# Nanobody mutations against an Aspergillaceae fungal N-terminal domain-containing protein

Target, a fungal N-terminal domain-containing protein from Aspergillaceae: MEERNQNIVDYNESLRKISNSLENALKTFGPSSRQYQTIIEMLKDCLQDLENESQQQSTAQVIDADTLSIAMGFLEIGK

Starting nanobody (numbered sequentially, like the target): QVQLVESGGALVQPGGSLRLSCAASGFTIRYLNARWYRQAPGKEREWVAGMHGGDGPTSYEDSVKGRFTISRDDARNTVYLQMNSLKPEDTAVYYCNVGLVSDYWGQGTQVTVSS

The two are predicted to dock like this:
Amino acid sequence: MEERNQNIVDYNESLRKISNSLENALKTFGPSSRQYQTIIEMLKDCLQDLENESQQQSTAQVIDADTLSIAMGFLEIGK
Amino acid sequence: QVQLVESGGALVQPGGSLRLSCAASGFTIRYLNARWYRQAPGKEREWVAGMHGGDGPTSYEDSVKGRFTISRDDARNTVYLQMNSLKPEDTAVYYCNVGLVSDYWGQGTQVTVSS
């Protein structure tokens, strides 16, 4: 029996994992550390991929608003 | 082609209301952050209101809080700014801004509040 594969990045899971890693790295190494900044770049890459999918007008995944807002909080001080 | 087009700007009397629209094409705005800015003649462009993607939280500049409401309609791929109790100080060109890591801007719509 052939198993179906999903072709869609699981953004909810990815953003949750990155947010947890950022929280841990912040507590352990601090915001200026290489460890924290490397994970910040991973977050930016994930969000860039999401934005690129929005430009293709093809959105197959429902993304949790709270998960997205928490992740965005690591990048934005203001609005 | 990514494009944002603002509309709804007009001349209104103090105390009046307007609804601005920002129609997006070339991308789906559902999970993107949306913002309104304004620029009065001779002044710096200033942030007015924002809304996080995915029906996320809204926020407002103090001088418009309680008078302006940002919203979105995902079926129409459009962002709105409802402006009530308008004052002469609200006179400006209003700009729509949308994105997550990038910034996409419309060309603006003029709002004039004058007796």

All structures and binding effects here are computed rather than measured, and reflect how a structure prediction model judges each interface.

## Isoleucine in place of Leu100

With isoleucine in place of Leu100 in CDR3, the candidate ranks lower than the starting design, our initial baseline. Leucine rests against the target's Leu50 and Met72, while its backbone hydrogen-bonds to target Glu51. The mutant has no reliable pose. Isoleucine is equally hydrophobic but branches nearer the backbone, so shape probably matters here.

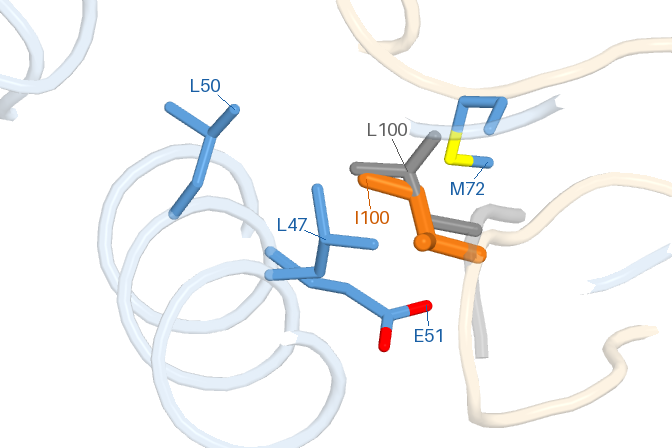
Isoleucine in place of Leu100 near Leu50, Glu51 and Met72, with the old side chain gray, the new one orange and target residues blue. The close-ups each come from a single predicted structure, whose polar contacts are dashed; the discussion ignores those that don't recur across predictions.

## Valine in place of Leu32, asparagine in place of Ser102

Valine in place of Leu32 and asparagine in place of Ser102 together decrease predicted affinity. Both original residues engage the target's Glu51, the CDR1 leucine through packing and the CDR3 serine through backbone and side-chain hydrogen bonds. The model cannot place this candidate confidently, and either mutation could be responsible.

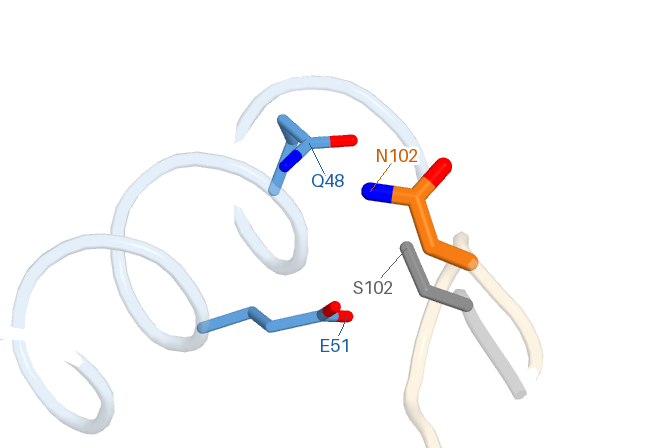
Asparagine in place of Ser102, with target Gln48 and Glu51.

## Tyrosine in place of Leu32

Tyrosine in place of Leu32 is predicted to diminish binding. Leucine's contact with target Glu51 gives way to an uncertain pose. A rigid aromatic ring may fit poorly beside a glutamate that CDR3 also holds.

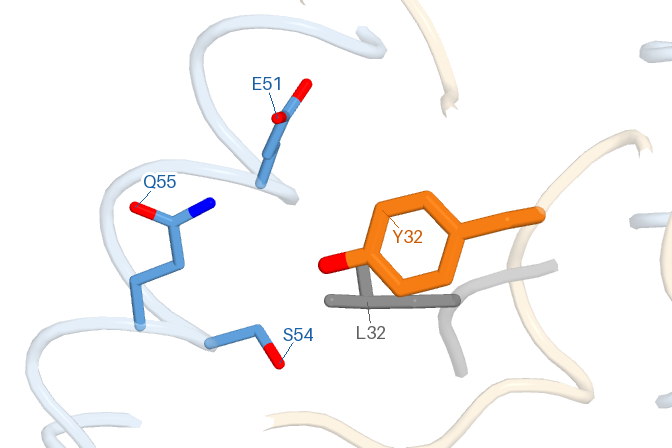
Tyrosine in place of Leu32, with target Glu51, Ser54 and Gln55.

## Glutamine in place of Arg35, serine in place of Pro57

Combining glutamine in place of Arg35 with serine in place of Pro57 is inferior by the score. In the baseline, the arginine hydrogen-bonds to the backbone of target Lys79, and the CDR2 proline leans on target Ser69. No dependable complex emerges. Losing the positive charge or loosening the loop could each contribute.

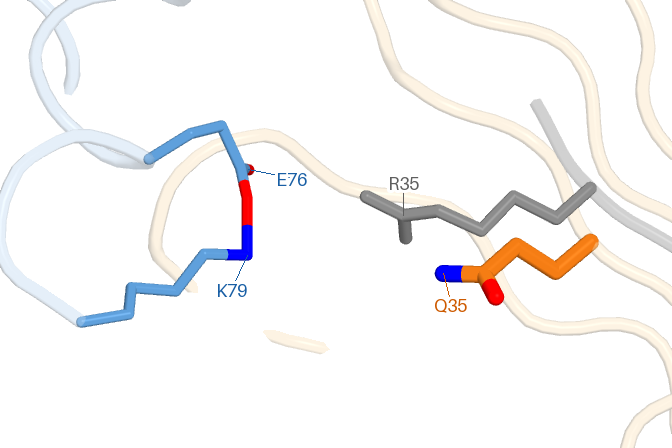
Glutamine in place of Arg35, with target Glu76 and Lys79.

## Glutamine in place of Arg35, alanine in place of Ser102

This candidate, carrying glutamine in place of Arg35 and alanine in place of Ser102, ranks lower. Alanine lacks the hydroxyl that serine offers target Glu51, and glutamine has less reach than the arginine that meets target Lys79. With the pose unresolved, their effects cannot be separated.

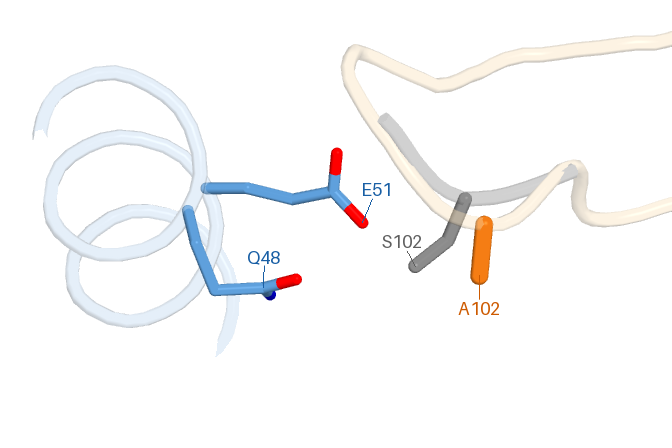
Alanine in place of Ser102, laid onto the baseline pose beside target Gln48 and Glu51.

## Aspartate in place of Phe27, isoleucine in place of Ser59

Predicted affinity decreases with aspartate in place of Phe27 and isoleucine in place of Ser59. The CDR1 phenylalanine lies against target Gln55, whereas the CDR2 serine has no consistent partner. Trading a hydrophobic contact for a charge is a plausible cause, but the uncertain pose leaves that open.

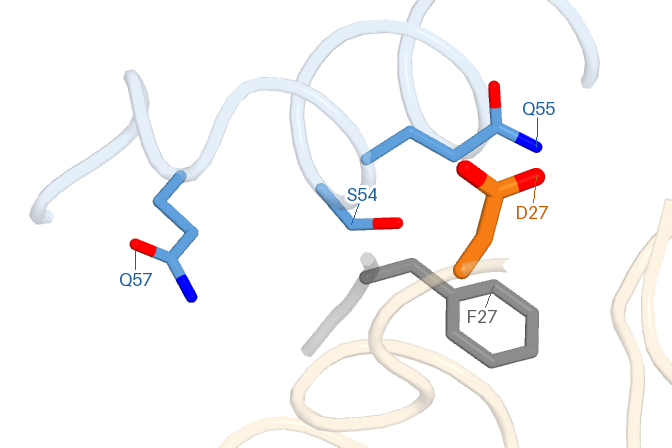
Aspartate in place of Phe27, with target Ser54, Gln55 and Gln57.

## Serine in place of Gly26, leucine in place of His52

With serine in place of Gly26 and leucine in place of His52, the nanobody is predicted to bind more weakly. The glycine only grazes target Gln55 and Gln57, but the CDR2 histidine hydrogen-bonds to target Ser69, which leucine's side chain cannot do. Serine might also restrict CDR1. No convincing pose remains to distinguish these explanations.

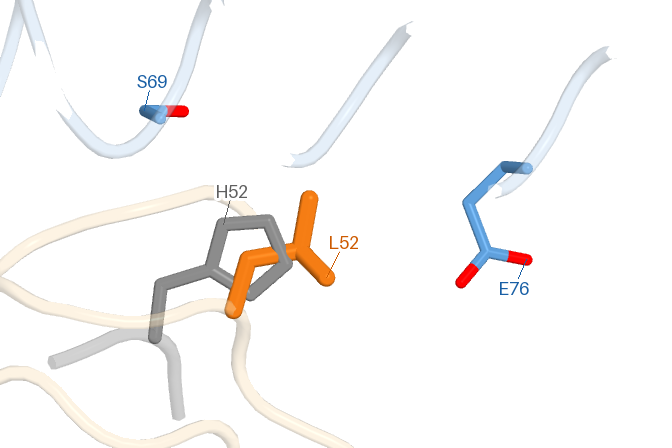
Leucine in place of His52, with target Ser69 and Glu76.

## Lysine in place of Arg35, asparagine in place of Ser102

Lysine in place of Arg35 plus asparagine in place of Ser102 is predicted to boost binding, and this becomes the baseline. Lysine gives up the hydrogen bond to target Lys79 and finds no lasting replacement. Asparagine keeps serine's backbone and side-chain bonds to target Glu51, packs against it, and adds a hydrogen bond to target Gln48. Elsewhere, the nanobody's Asn33 now touches target Met72.

The longer amide seems suited to this polar patch, although neither mutation is tested alone. Its success here also casts suspicion on Val32 in the earlier pairing.

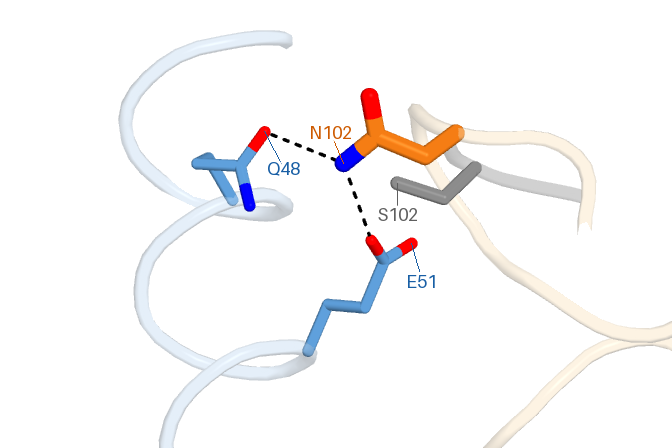
Asparagine in place of Ser102, beside target Gln48 and Glu51.

## Glutamine in place of Thr28, isoleucine in place of Tyr31

Putting glutamine in place of Thr28 and isoleucine in place of Tyr31 gives a candidate that ranks lower than the new baseline. Glutamine preserves the backbone-to-backbone bond with target Ser54 and adds contact with target Gln57. Tyrosine packs against target Ile63 and Leu68 and hydrogen-bonds to the Ile63 backbone. Isoleucine instead meets target Leu50, Ser54 and Ile63, which may not make up for the lost bond and Leu68 contact.

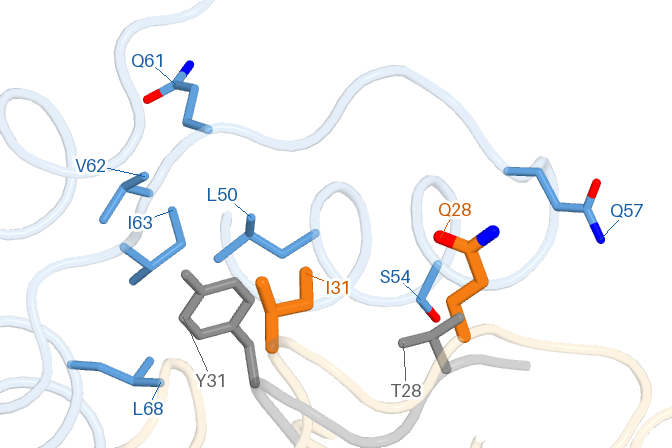
Glutamine in place of Thr28 and isoleucine in place of Tyr31, with target Leu50, Ser54, Gln57, Ile63 and Leu68.

## Asparagine in place of Gly26, tyrosine in place of Val101

Asparagine in place of Gly26 with tyrosine in place of Val101 sharply decreases predicted affinity. The glycine merely brushes target Gln55, but the CDR3 valine sits against target Leu47 and Gln48, its backbone bonded to target Glu51. The mutant cannot be positioned reliably. A large ring could push CDR3 off the helix, though losing glycine's flexibility may also matter.

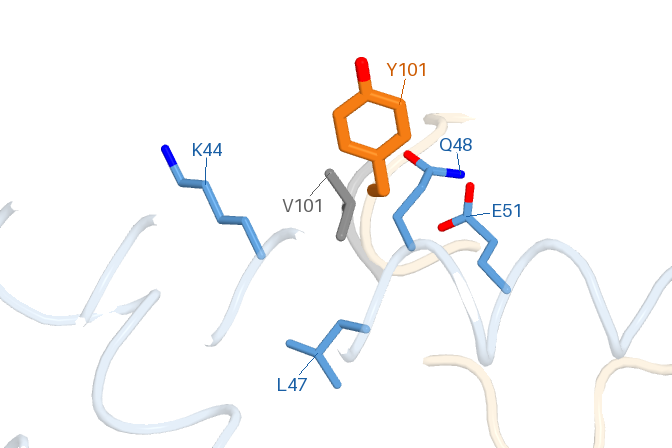
Tyrosine in place of Val101, laid onto the baseline pose beside target Lys44, Leu47, Gln48 and Glu51.

## Serine in place of Tyr31, valine in place of Leu32

Serine in place of Tyr31 alongside valine in place of Leu32 is far inferior by the score. The tyrosine covers target Ile63 and Leu68, and the leucine covers target Glu51 and Ser54. Shrinking both probably leaves CDR1 too little packing surface, and the pose becomes uncertain.

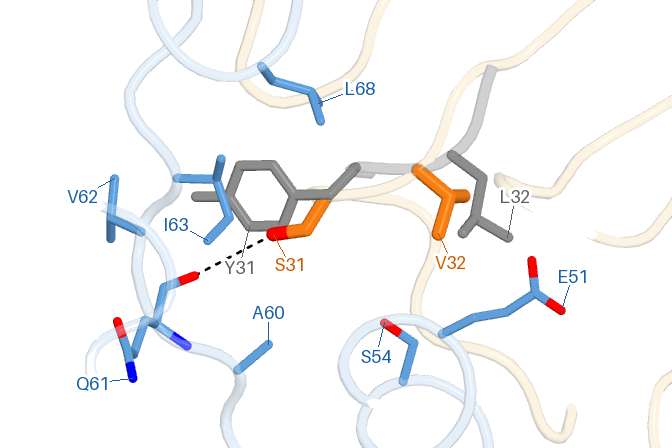
Serine in place of Tyr31 and valine in place of Leu32, with target Glu51, Ser54, Ile63 and Leu68.

## Leucine in place of Phe27

Leucine in place of Phe27 is predicted to bind more tightly and is carried into the baseline. Both side chains touch target Ser54 and Gln55, so the contacts do not explain the gain. The smaller, still hydrophobic residue may simply settle more easily against the helix.

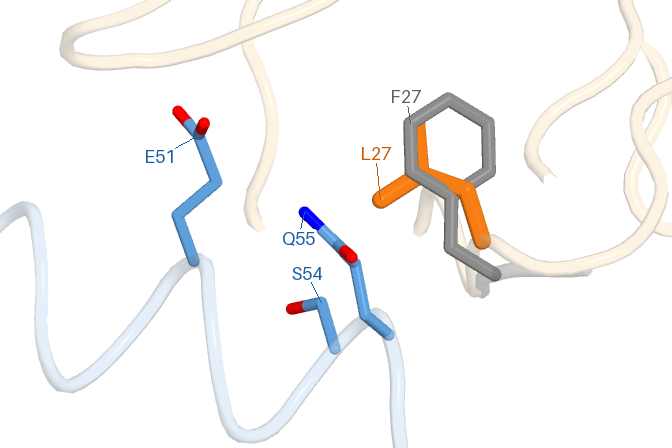
Leucine in place of Phe27, with target Glu51, Ser54 and Gln55.

## Aspartate in place of Asn33, leucine in place of Gly54

The candidate with aspartate in place of Asn33 and leucine in place of Gly54 ranks far lower. The CDR1 asparagine lies against target Met72, while the CDR2 glycine scarcely reaches target Ala65. One mutation adds charge and the other bulk, and without a trustworthy pose this pair alone cannot show which hurts.

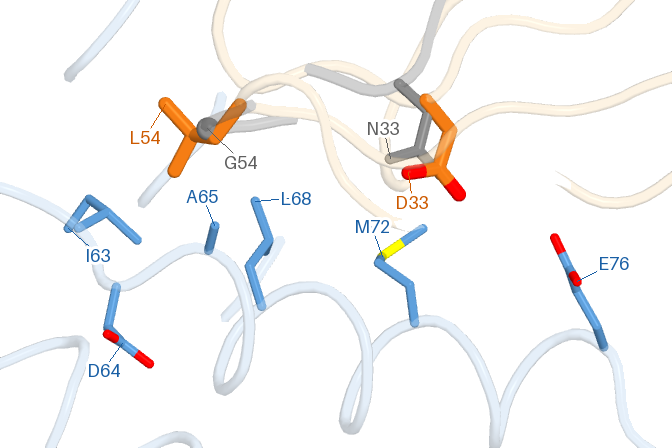
Aspartate in place of Asn33 and leucine in place of Gly54, with target Ile63, Ala65, Leu68, Met72 and Glu76.

## Aspartate in place of Asn33

On its own, aspartate in place of Asn33 is predicted to diminish binding greatly, again leaving no clear pose. This mutation is therefore enough to account for the previous result. Aspartate is about the size of asparagine, so charge is the likely problem: a carboxylate is costly to bury against target Met72 and may be repelled by target Glu76.

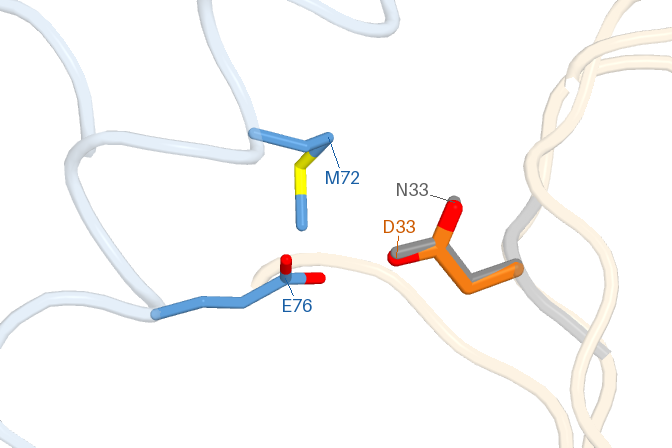
Aspartate in place of Asn33, laid onto the baseline pose beside target Met72 and Glu76.

## Isoleucine in place of Tyr31, asparagine in place of His52

Predicted affinity decreases steeply with isoleucine in place of Tyr31 and asparagine in place of His52. Isoleucine touches target Leu50, Ser54 and Ile63, but loses tyrosine's contacts with target Thr59 and Leu68 and its bond to the Ile63 backbone. Asparagine retains histidine's hydrogen bond to target Ser69, but loses the packing there and a bond to target Glu76. The nanobody's Leu27 also leaves target Ser54. Thinning both loops' contacts at once may explain the large drop.

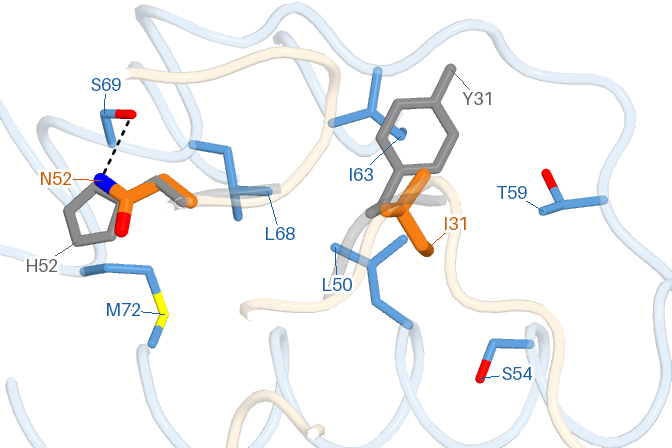
Isoleucine in place of Tyr31 and asparagine in place of His52, with target Leu50, Ser54, Ile63, Leu68 and Ser69.

## Isoleucine in place of Tyr31, arginine in place of Lys35

Isoleucine in place of Tyr31, paired with arginine in place of Lys35, ranks much lower. Isoleucine meets target Leu50 and Ile63, again without tyrosine's hydrogen bond or its reach to target Thr59 and Leu68. Like lysine, the restored arginine has no stable partner, and the nanobody's Asn33 loses target Met72. Nothing appears to compensate for the missing ring.

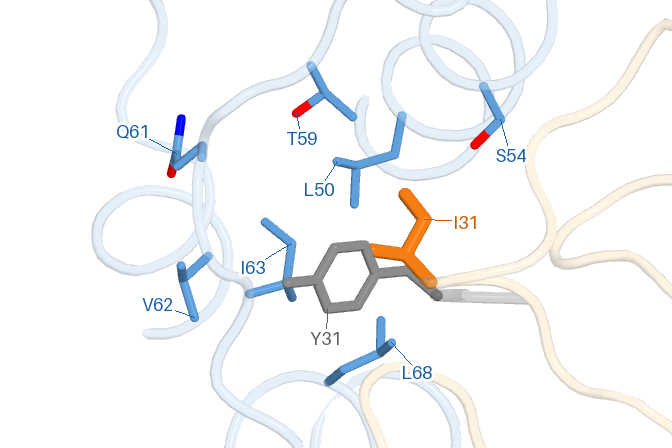
Isoleucine in place of Tyr31, with target Leu50, Thr59, Ile63 and Leu68.

## Arginine in place of Thr28, phenylalanine in place of Tyr31

With arginine in place of Thr28 and phenylalanine in place of Tyr31, the nanobody is predicted to bind far more weakly. Threonine packs against target Ser54 and shares a backbone hydrogen bond with it, an arrangement that bulky arginine might disturb. Phenylalanine keeps the ring but lacks the hydroxyl for bonding to the target's Ile63 backbone. The pose is too uncertain to apportion blame.

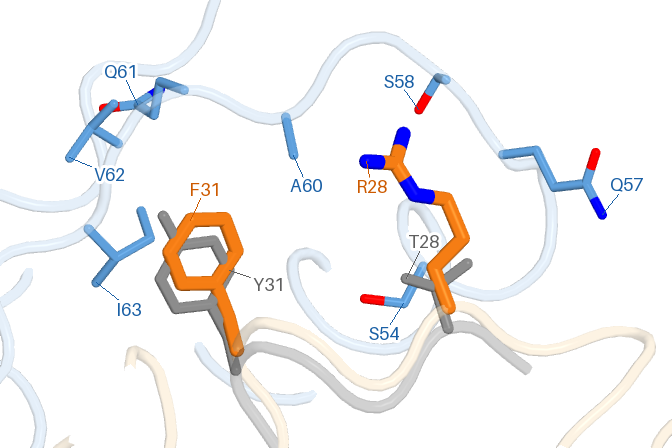
Arginine in place of Thr28 and phenylalanine in place of Tyr31, with target Ser54, Gln57 and Ile63.

## Isoleucine in place of Tyr31, leucine in place of Gly54

Isoleucine in place of Tyr31 together with leucine in place of Gly54 is superior by the score, and both join the baseline. Isoleucine packs against target Leu50 and Ser54, giving up tyrosine's hold on target Thr59, Ile63 and Leu68. Where glycine only skimmed target Ala65, leucine now covers Ile63, Ala65 and Leu68.

The pose shifts as well. The nanobody's Leu100 gains packing against target Glu51 and Leu68, and Thr28 trades its backbone bond with target Ser54 for one with Gln55. Its Val2 loses target Gln55, and Leu27 loses target Ser54.

The mutations look complementary, with leucine taking over the hydrophobic patch that tyrosine vacates. That could explain why Ile31 fares poorly in its other pairings, though neither mutation is tested alone.

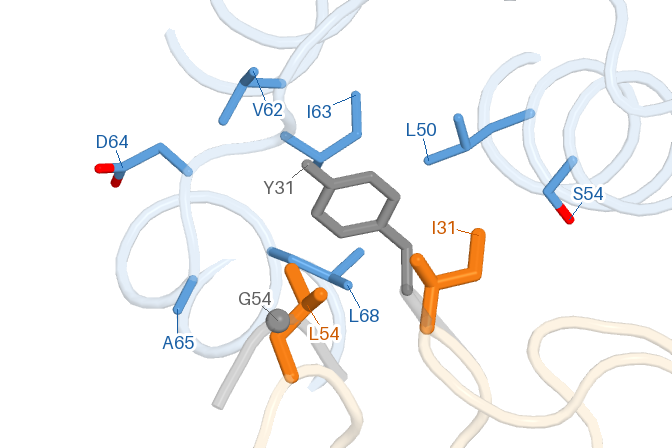
Isoleucine in place of Tyr31 and leucine in place of Gly54, with target Leu50, Ser54, Ile63, Ala65 and Leu68.

## What this target wants from a binder

The best design carries the new residues Leu27, Ile31, Lys35, Leu54 and Asn102. It ranks far higher than the start, and its predicted interface is moderately confident.

Final nanobody: QVQLVESGGALVQPGGSLRLSCAASGLTIRILNAKWYRQAPGKEREWVAGMHGLDGPTSYEDSVKGRFTISRDDARNTVYLQMNSLKPEDTAVYYCNVGLVNDYWGQGTQVTVSS

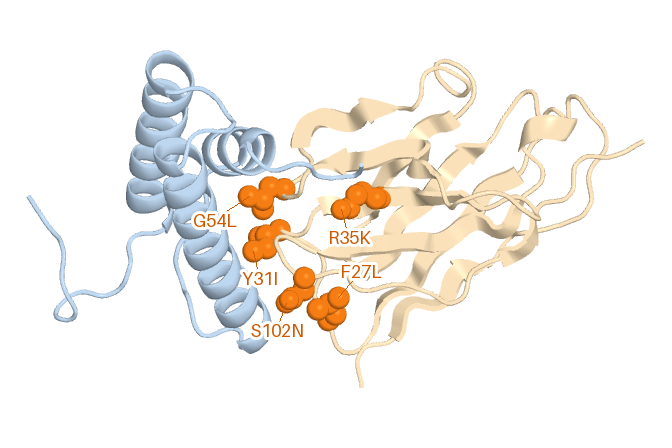
The final complex, with the target pale blue, the nanobody pale orange and the mutated side chains as orange spheres.

The predictions favor a CDR3 anchored on target Glu51, which hydrogen-bonds to the backbones of Leu100, Val101 and Asn102 and to the asparagine's side chain. That suggests a small hydrogen-bond donor at 102, leucine at 100 against target Leu68 and Met72, and a compact hydrophobic residue at 101 against target Lys44, Leu47 and Gln48.

In CDR1, they favor leucine at 27 and 32, against target Gln55 and Glu51 respectively, threonine at 28, and neutral asparagine at 33 against target Met72. In CDR2, His52 supplies both packing and a hydrogen bond to target Ser69. The target's Ile63 and Leu68 appear to need hydrophobic cover, best provided here by the nanobody's Leu54 with Ile31 alongside. Lys35 makes no steady contact, so its role is unclear.

The clearest things to avoid, each tested alone, are aspartate at 33, isoleucine at 100 and tyrosine at 32. Evidence from paired mutations also argues, less firmly, against a large ring at 101, shrinking Leu32, replacing His52, or removing Tyr31 without covering the patch it leaves.